Minibinder mutations against a Tol-pal system-associated acyl-CoA thioesterase

The target is a Tol-pal system-associated acyl-CoA thioesterase from a Gammaproteobacteria bacterium. The site spans several strands and neighbouring loops, with contributions from helices.

Target sequence: MHKLPLRIYYEDTDAQGIVYHSKYLNFFERARAECLREIGYRQEELLKEDIAFVVKKQEIEYFSPAKLDDEIEIKTILSSSKNVSFTFTQSANLKNDEKQVLCKGQVYCGCISLKRNAPAKIPEELRVKMKSLVQNND

The binder has 67 residues and meets this site with two helices and a C-terminal loop.

Starting sequence: GEEEYARIYDALFDLYARIADELDEAGVSLADADRILEPVQQAFEAILKEAARRLGILHRQRPWPIQ

In silico complex, binder last:
Amino acid sequence: MHKLPLRIYYEDTDAQGIVYHSKYLNFFERARAECLREIGYRQEELLKEDIAFVVKKQEIEYFSPAKLDDEIEIKTILSSSKNVSFTFTQSANLKNDEKQVLCKGQVYCGCISLKRNAPAKIPEELRVKMKSLVQNND
Amino acid sequence: GEEEYARIYDALFDLYARIADELDEAGVSLADADRILEPVQQAFEAILKEAARRLGILHRQRPWPIQ
């Protein structure tokens, strides 16, 4: 499980001081990037191999708001990893109250060749490392 | 239109992904899997090119954003 701590700033909030729902998509994206970075995901190296990861579909459910100056934590697990497709399960929680869930999401991803604009296998070295990270969300 | 193109792209992507997974589960070597998948890739490209033409799509583009 990867954990990314964040603090809510004014730019993240609406006029009433709560986080815009769309900001969680950005927080989740940063957290996925950091999660993959820990196992060697480097955009420059994958581009040399003509590989990119894409989001096919994302589902998100909101439970409670975060507000200005809150400290939150984005939790990320790789819940499924195959040869071409992989899925993240992510949540945002208050850092001081892990039981208070702000939102949860499922992110369905795939691997493509940029030049061919078509599916491609995840490079073997990375695929093996990704499979070792797979966790079920209990 | 665009929605139909995206649905066809998704279906073909899933077919490729499933074949890749089945070859892995069967213990096919990486080199042999690549040989088997190359015709699938070529069919993917040909089908999408014809579908784009028939649906009035000016450029063949992926429907999904970069992760």

Every structure here, and every gain, loss or tie in binding, is computed rather than measured.

1. Binder loop residue Arg60 grazes target Arg116 and Asn117. How would you characterise the binding outcome of R60P? Result: Predicted binding is about unchanged, and the start remains the running best. Pro60 only brushes Asn117, suggesting that the arginine contributes little in this design.

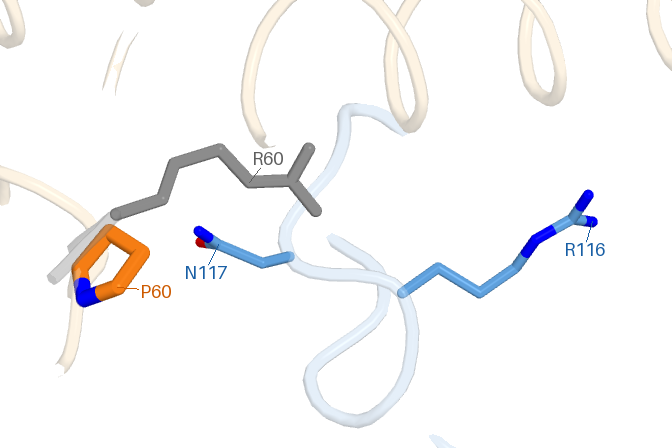
R60P beside target Arg116 and Asn117, with the old side chain gray, the new one orange and target residues blue. Throughout, dashed lines are the polar contacts of just the one model drawn; only those that persist from model to model count as bonds in the text.

2. In binder helix 1, Phe13 rests against target Lys56, Val84, Gly110 and Pro119, and Tyr16 against Val84, Pro119 and Ala120. Loop residue Pro65 pairs backbones with target Val55. Does the F13Y, Y16W, P65W candidate enhance binding? Result: No, predicted binding falls sharply. The binder cannot be placed reliably. Larger rings may crowd the nonpolar patch, but no single mutation can be blamed.

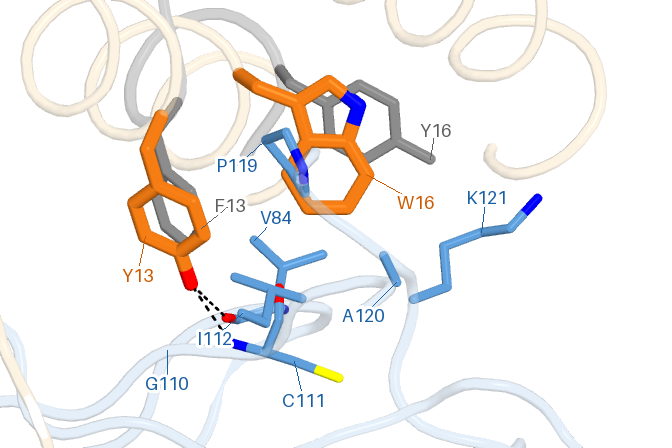
F13Y and Y16W near target Val84, Gly110, Pro119 and Ala120.

3. Ala20 in binder helix 1 touches target Lys121. What is the expected outcome of A20G relative to the running best? Result: Likely much impaired. No dependable pose emerges. Glycine removes a methyl group and adds flexibility, which may destabilise the helix.

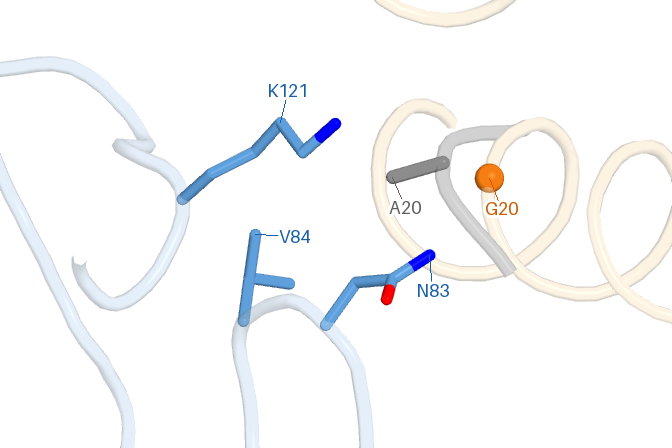
A20G near target Asn83, Val84 and Lys121.

4. The backbone of binder loop residue Arg62 hydrogen-bonds to target Asn117. What happens to binding with R62P? Result: It is predicted to improve, and R62P is carried forward. Pro62 trades that bond for packing against target Ile112, while binder Tyr5 bonds to Asn117 and binder Ile66 meets Leu114. Proline plausibly steadies the loop against nonpolar surface.

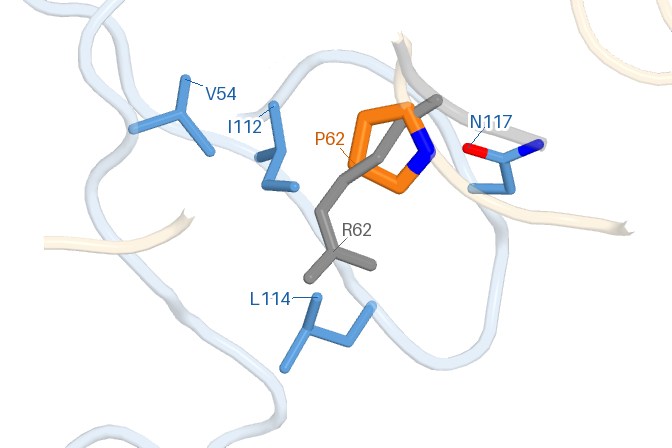
R62P near target Ile112, Leu114 and Asn117.

5. Binder Phe13 now contacts target Ile112 alongside its earlier partners. Is F13W an upgrade? Result: No, a predicted downgrade. Trp13 gains target Ser85 but loses Ile112, suggesting that the larger ring fits this patch less well.

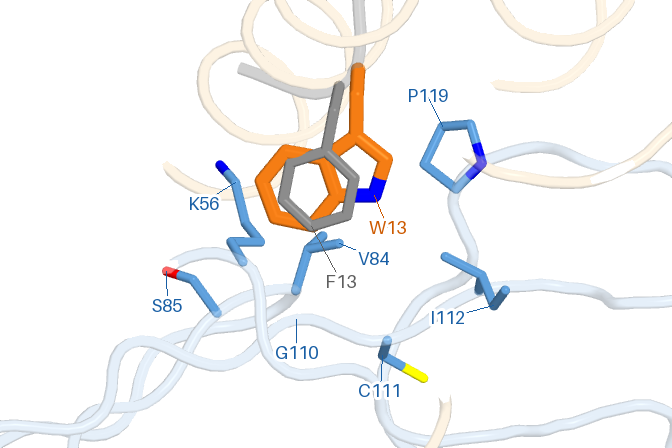
F13W among target Lys56, Val84, Ser85, Ile112 and Pro119.

6. Binder Tyr16 covers target Val84, Pro119 and Ala120, and Pro65 bonds to target Val55. The binder's terminal Gln67 lies against Arg32, Phe53 and Val55, its backbone bonding to Gln43 and Phe53. How would you characterise Y16I, P65I and Q67E together? Result: Greatly impaired predicted binding. The backbone bonds survive, but Ile16 reaches only Pro119. Glu67 forms a salt bridge with target Arg32 yet sits near target Glu29. Lost aromatic packing and charge repulsion may both contribute.

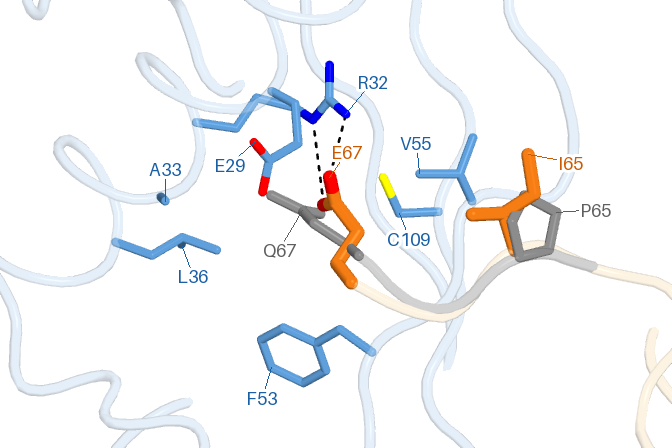
Q67E and P65I near target Glu29, Arg32, Phe53 and Val55.

7. In binder helix 2, Phe44 contacts target Pro119, and Glu45 forms a salt bridge with target Arg116. Does the F44I, E45V candidate enhance binding? Result: Yes, predicted binding improves, and both mutations are kept. Ile44 and Val45 touch the same partners without the salt bridge, while binder Arg60 gains hydrogen bonds to the backbone of Arg116 and Asn117. Smaller nonpolar side chains may let this region settle better, though their separate effects are unknown.

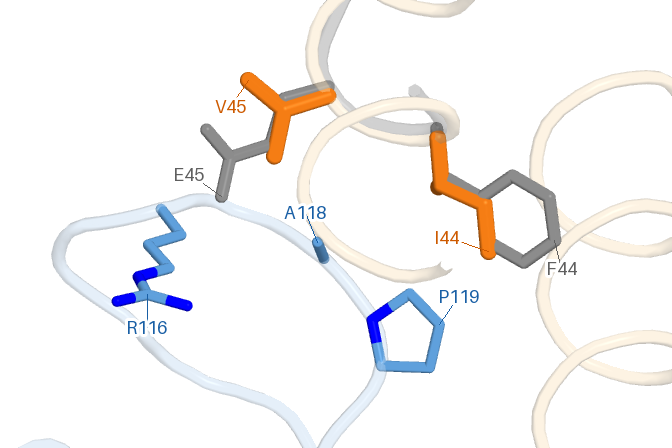
E45V and F44I near target Arg116, Ala118 and Pro119.

8. Ala33 in binder helix 2 skims target Lys121. In the loop, Pro62 meets target Ile112 and Asn117, and Trp64 lies across target Val54, Val55 and Lys56. What is expected of A33H, P62L and W64E relative to the running best? Result: Likely impaired. His33 remains peripheral, Leu62 loses Ile112, and Glu64 exchanges the ring's packing for a backbone bond to Val55. Reduced nonpolar contact is a plausible cause.

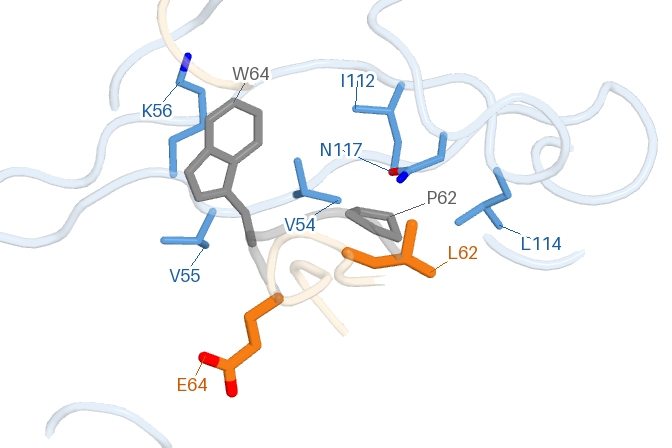
W64E and P62L near target Val54, Val55, Lys56 and Ile112.

9. Tyr9 in binder helix 1 hydrogen-bonds to target Asn117 and Ala118, and loop residue Ile66 touches target Ala52. What happens with Y9M and I66R? Result: Predicted binding gets weaker. Arg66 retains the Ala52 contact, but Met9 hardly reaches Asn117, and binder Arg60 loses bonds to the target backbone. The missing tyrosine hydroxyl may matter, although this pair does not isolate it.

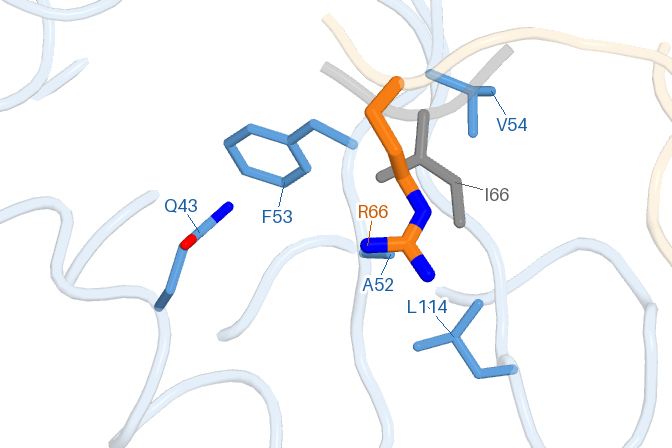
I66R near target Ala52, Phe53 and Val54.

10. Binder Phe13 occupies the patch around target Val84 and Pro119. Along the same helix, Asp21 contacts target Lys82 and hydrogen-bonds to Asn83, while loop residue Gln61 grazes target Asn117. Is combining F13L, D21S and Q61N an upgrade? Result: No, a large predicted downgrade. The pose is too uncertain for contacts to explain it, though smaller residues at 13 and 21 could weaken two anchors at once.

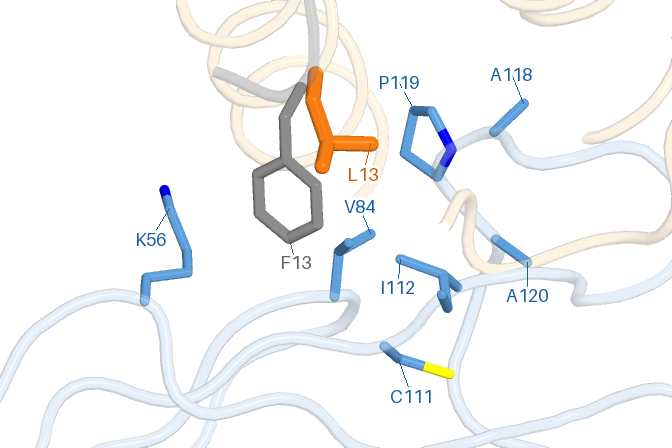
F13L laid onto the earlier design's pose, near target Lys56, Val84, Ile112 and Pro119.

11. In binder helix 1, Asp10 and Asp14 form salt bridges with target Lys56, while Ala20 lightly touches target Asn83, Val84 and Lys121. How would you characterise D10E, D14A and A20I together? Result: Greatly impaired predicted binding. Neither Glu10 nor Ala14 holds a steady contact. Ile20 presses against Asn83 and Val84, and several helix 2 contacts shift. Lost charge pairing, added bulk or both could be responsible.

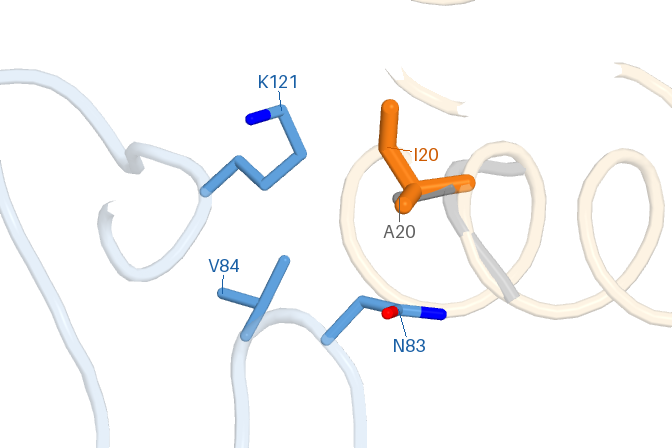
A20I beside target Asn83, Val84 and Lys121.

12. Binder Asp21 bonds to the side chain and backbone of target Asn83, and Gln67 contacts target Phe53 and Val55. Does the D21M, Q67I candidate enhance binding? Result: No, predicted binding drops steeply. Ile67 packs more widely, reaching target Val54, Phe86 and Cys109, but Met21 scarcely meets Asn83, and binder Asp24 also lets go of it. The added packing apparently cannot offset the lost hydrogen bonds.

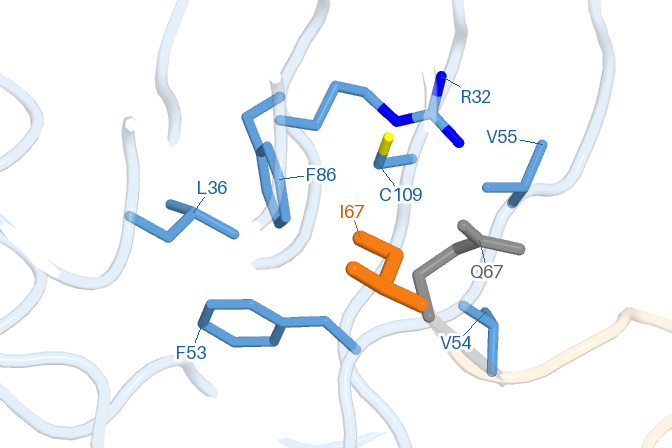
Q67I among target Phe53, Val54, Val55, Phe86 and Cys109.

13. Binder Asp21 holds the target loop at Lys82 and Asn83. What is expected of D21A alone relative to the running best? Result: Likely impaired. Ala21 makes only glancing contact with Asn83, and binder Asp24 again loses its bond there. Aspartate at 21 seems to support a small polar network that nonpolar side chains cannot sustain.

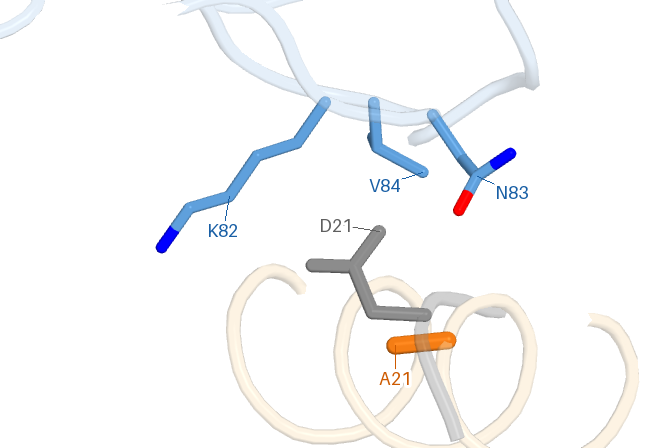
D21A near target Lys82, Asn83 and Val84.

14. In binder helix 2, Leu30 touches target Glu124 and Ile44 touches target Pro119, while loop residue Pro65 bonds to target Val55. What happens with L30N, I44N and P65L? Result: Modelled binding weakens. Asn30 gains hydrogen bonds to target Lys121, Glu124 and Arg127, and Leu65 keeps the backbone bond, but Asn44 nearly loses Pro119. New polar bonds, which compete with water, may not repay the lost packing.

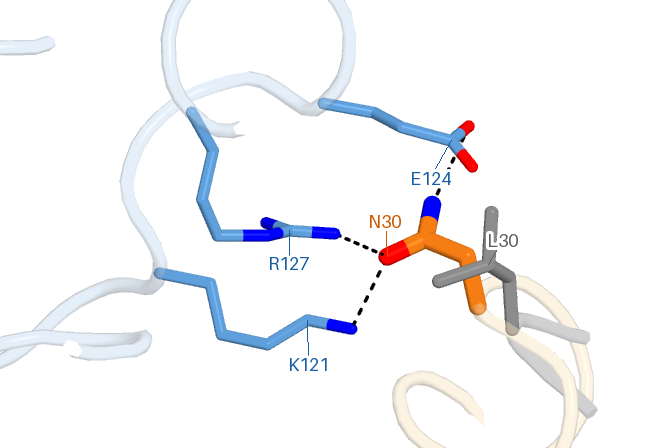
L30N near target Lys121, Glu124 and Arg127.

15. In the binder loop, Arg60 bonds to target Arg116 and Asn117, Trp64 covers target Val54 through Lys56, and Ile66 meets target Ala52. Is combining R60P, W64Y and I66V an upgrade? Result: Yes, a predicted upgrade, and all three join the running best. Tyr64 still rests on Val54 and Lys56, Pro60 and Val66 make only faint contacts, and binder Tyr5 regains its Asn117 bond. These contacts do not readily explain the gain; a stiffer loop is one possibility.

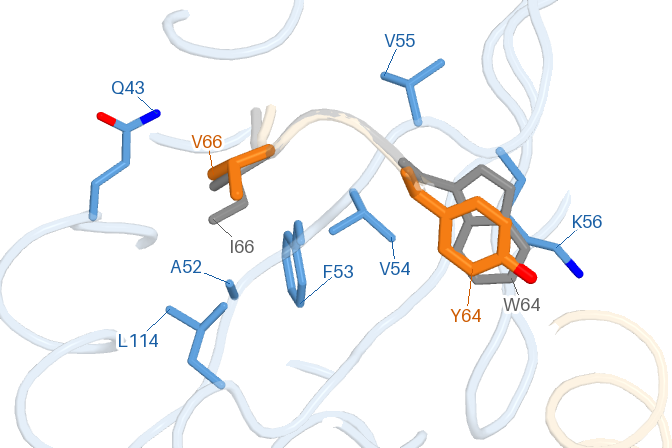
W64Y and I66V near target Ala52, Phe53, Val54 and Lys56.

16. Binder Tyr64 lies against target Val54 and Lys56. How would you characterise Y64E? Result: Impaired predicted binding. Glu64 makes a backbone bond to target Val55 but loses the ring's packing, and binder Pro62 leaves Ile112. This echoes candidate 8 and suggests that the strand prefers an aromatic partner.

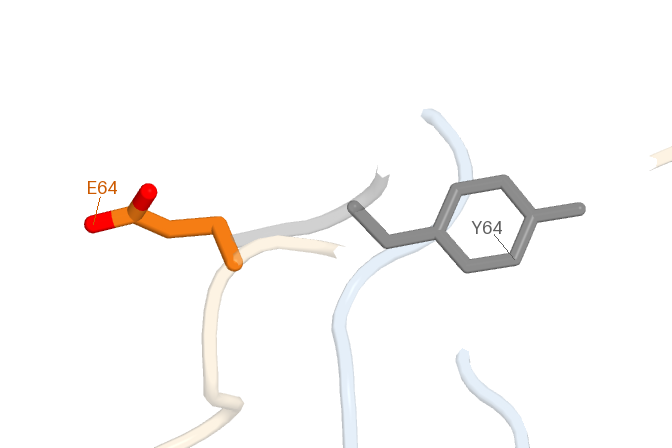
Y64E with the old binder laid onto the new pose and no target residue close enough to draw.

The overall best is candidate 15, which carries F44I, E45V, R60P, R62P, W64Y and I66V. It is predicted to bind far better than the start, with a confidently modelled interface.

Final sequence: GEEEYARIYDALFDLYARIADELDEAGVSLADADRILEPVQQAIVAILKEAARRLGILHPQPPYPVQ

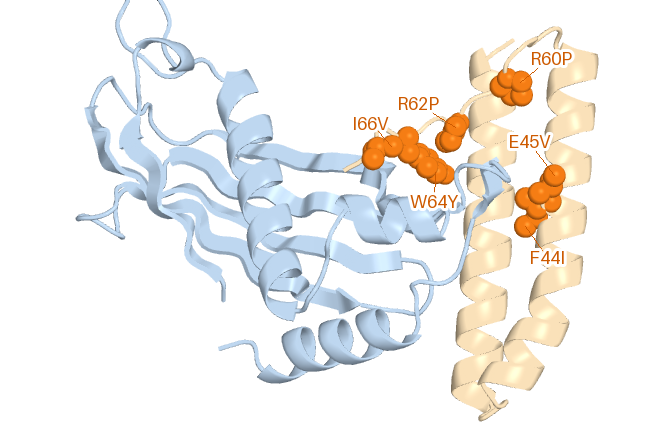
The final complex, with the target pale blue, the binder pale orange and side chains that differ from the start as orange spheres.

What does this target want from a binder? On helix 1, the predictions favor Phe13 and Tyr16 over target Val84 and Pro119. Polar anchors surround them: Tyr9 at target Asn117, Asp10 and Asp14 at target Lys56, and Asp21 and Asp24 at target Asn83. On helix 2, they favor nonpolar Ile44 and Val45, tested as a pair, against target Pro119 and Arg116. In the loop, they favor proline at 62 against target Ile112 and an aromatic ring at 64, with the backbone at 65 and 67 bonding to target Val55 and Phe53.

Single mutations argue against tryptophan at binder position 13, alanine at 21, glutamate at 64 and especially glycine at 20. Combined mutations suggest, less directly, that predicted binding suffers when new contacts come at the cost of existing anchors.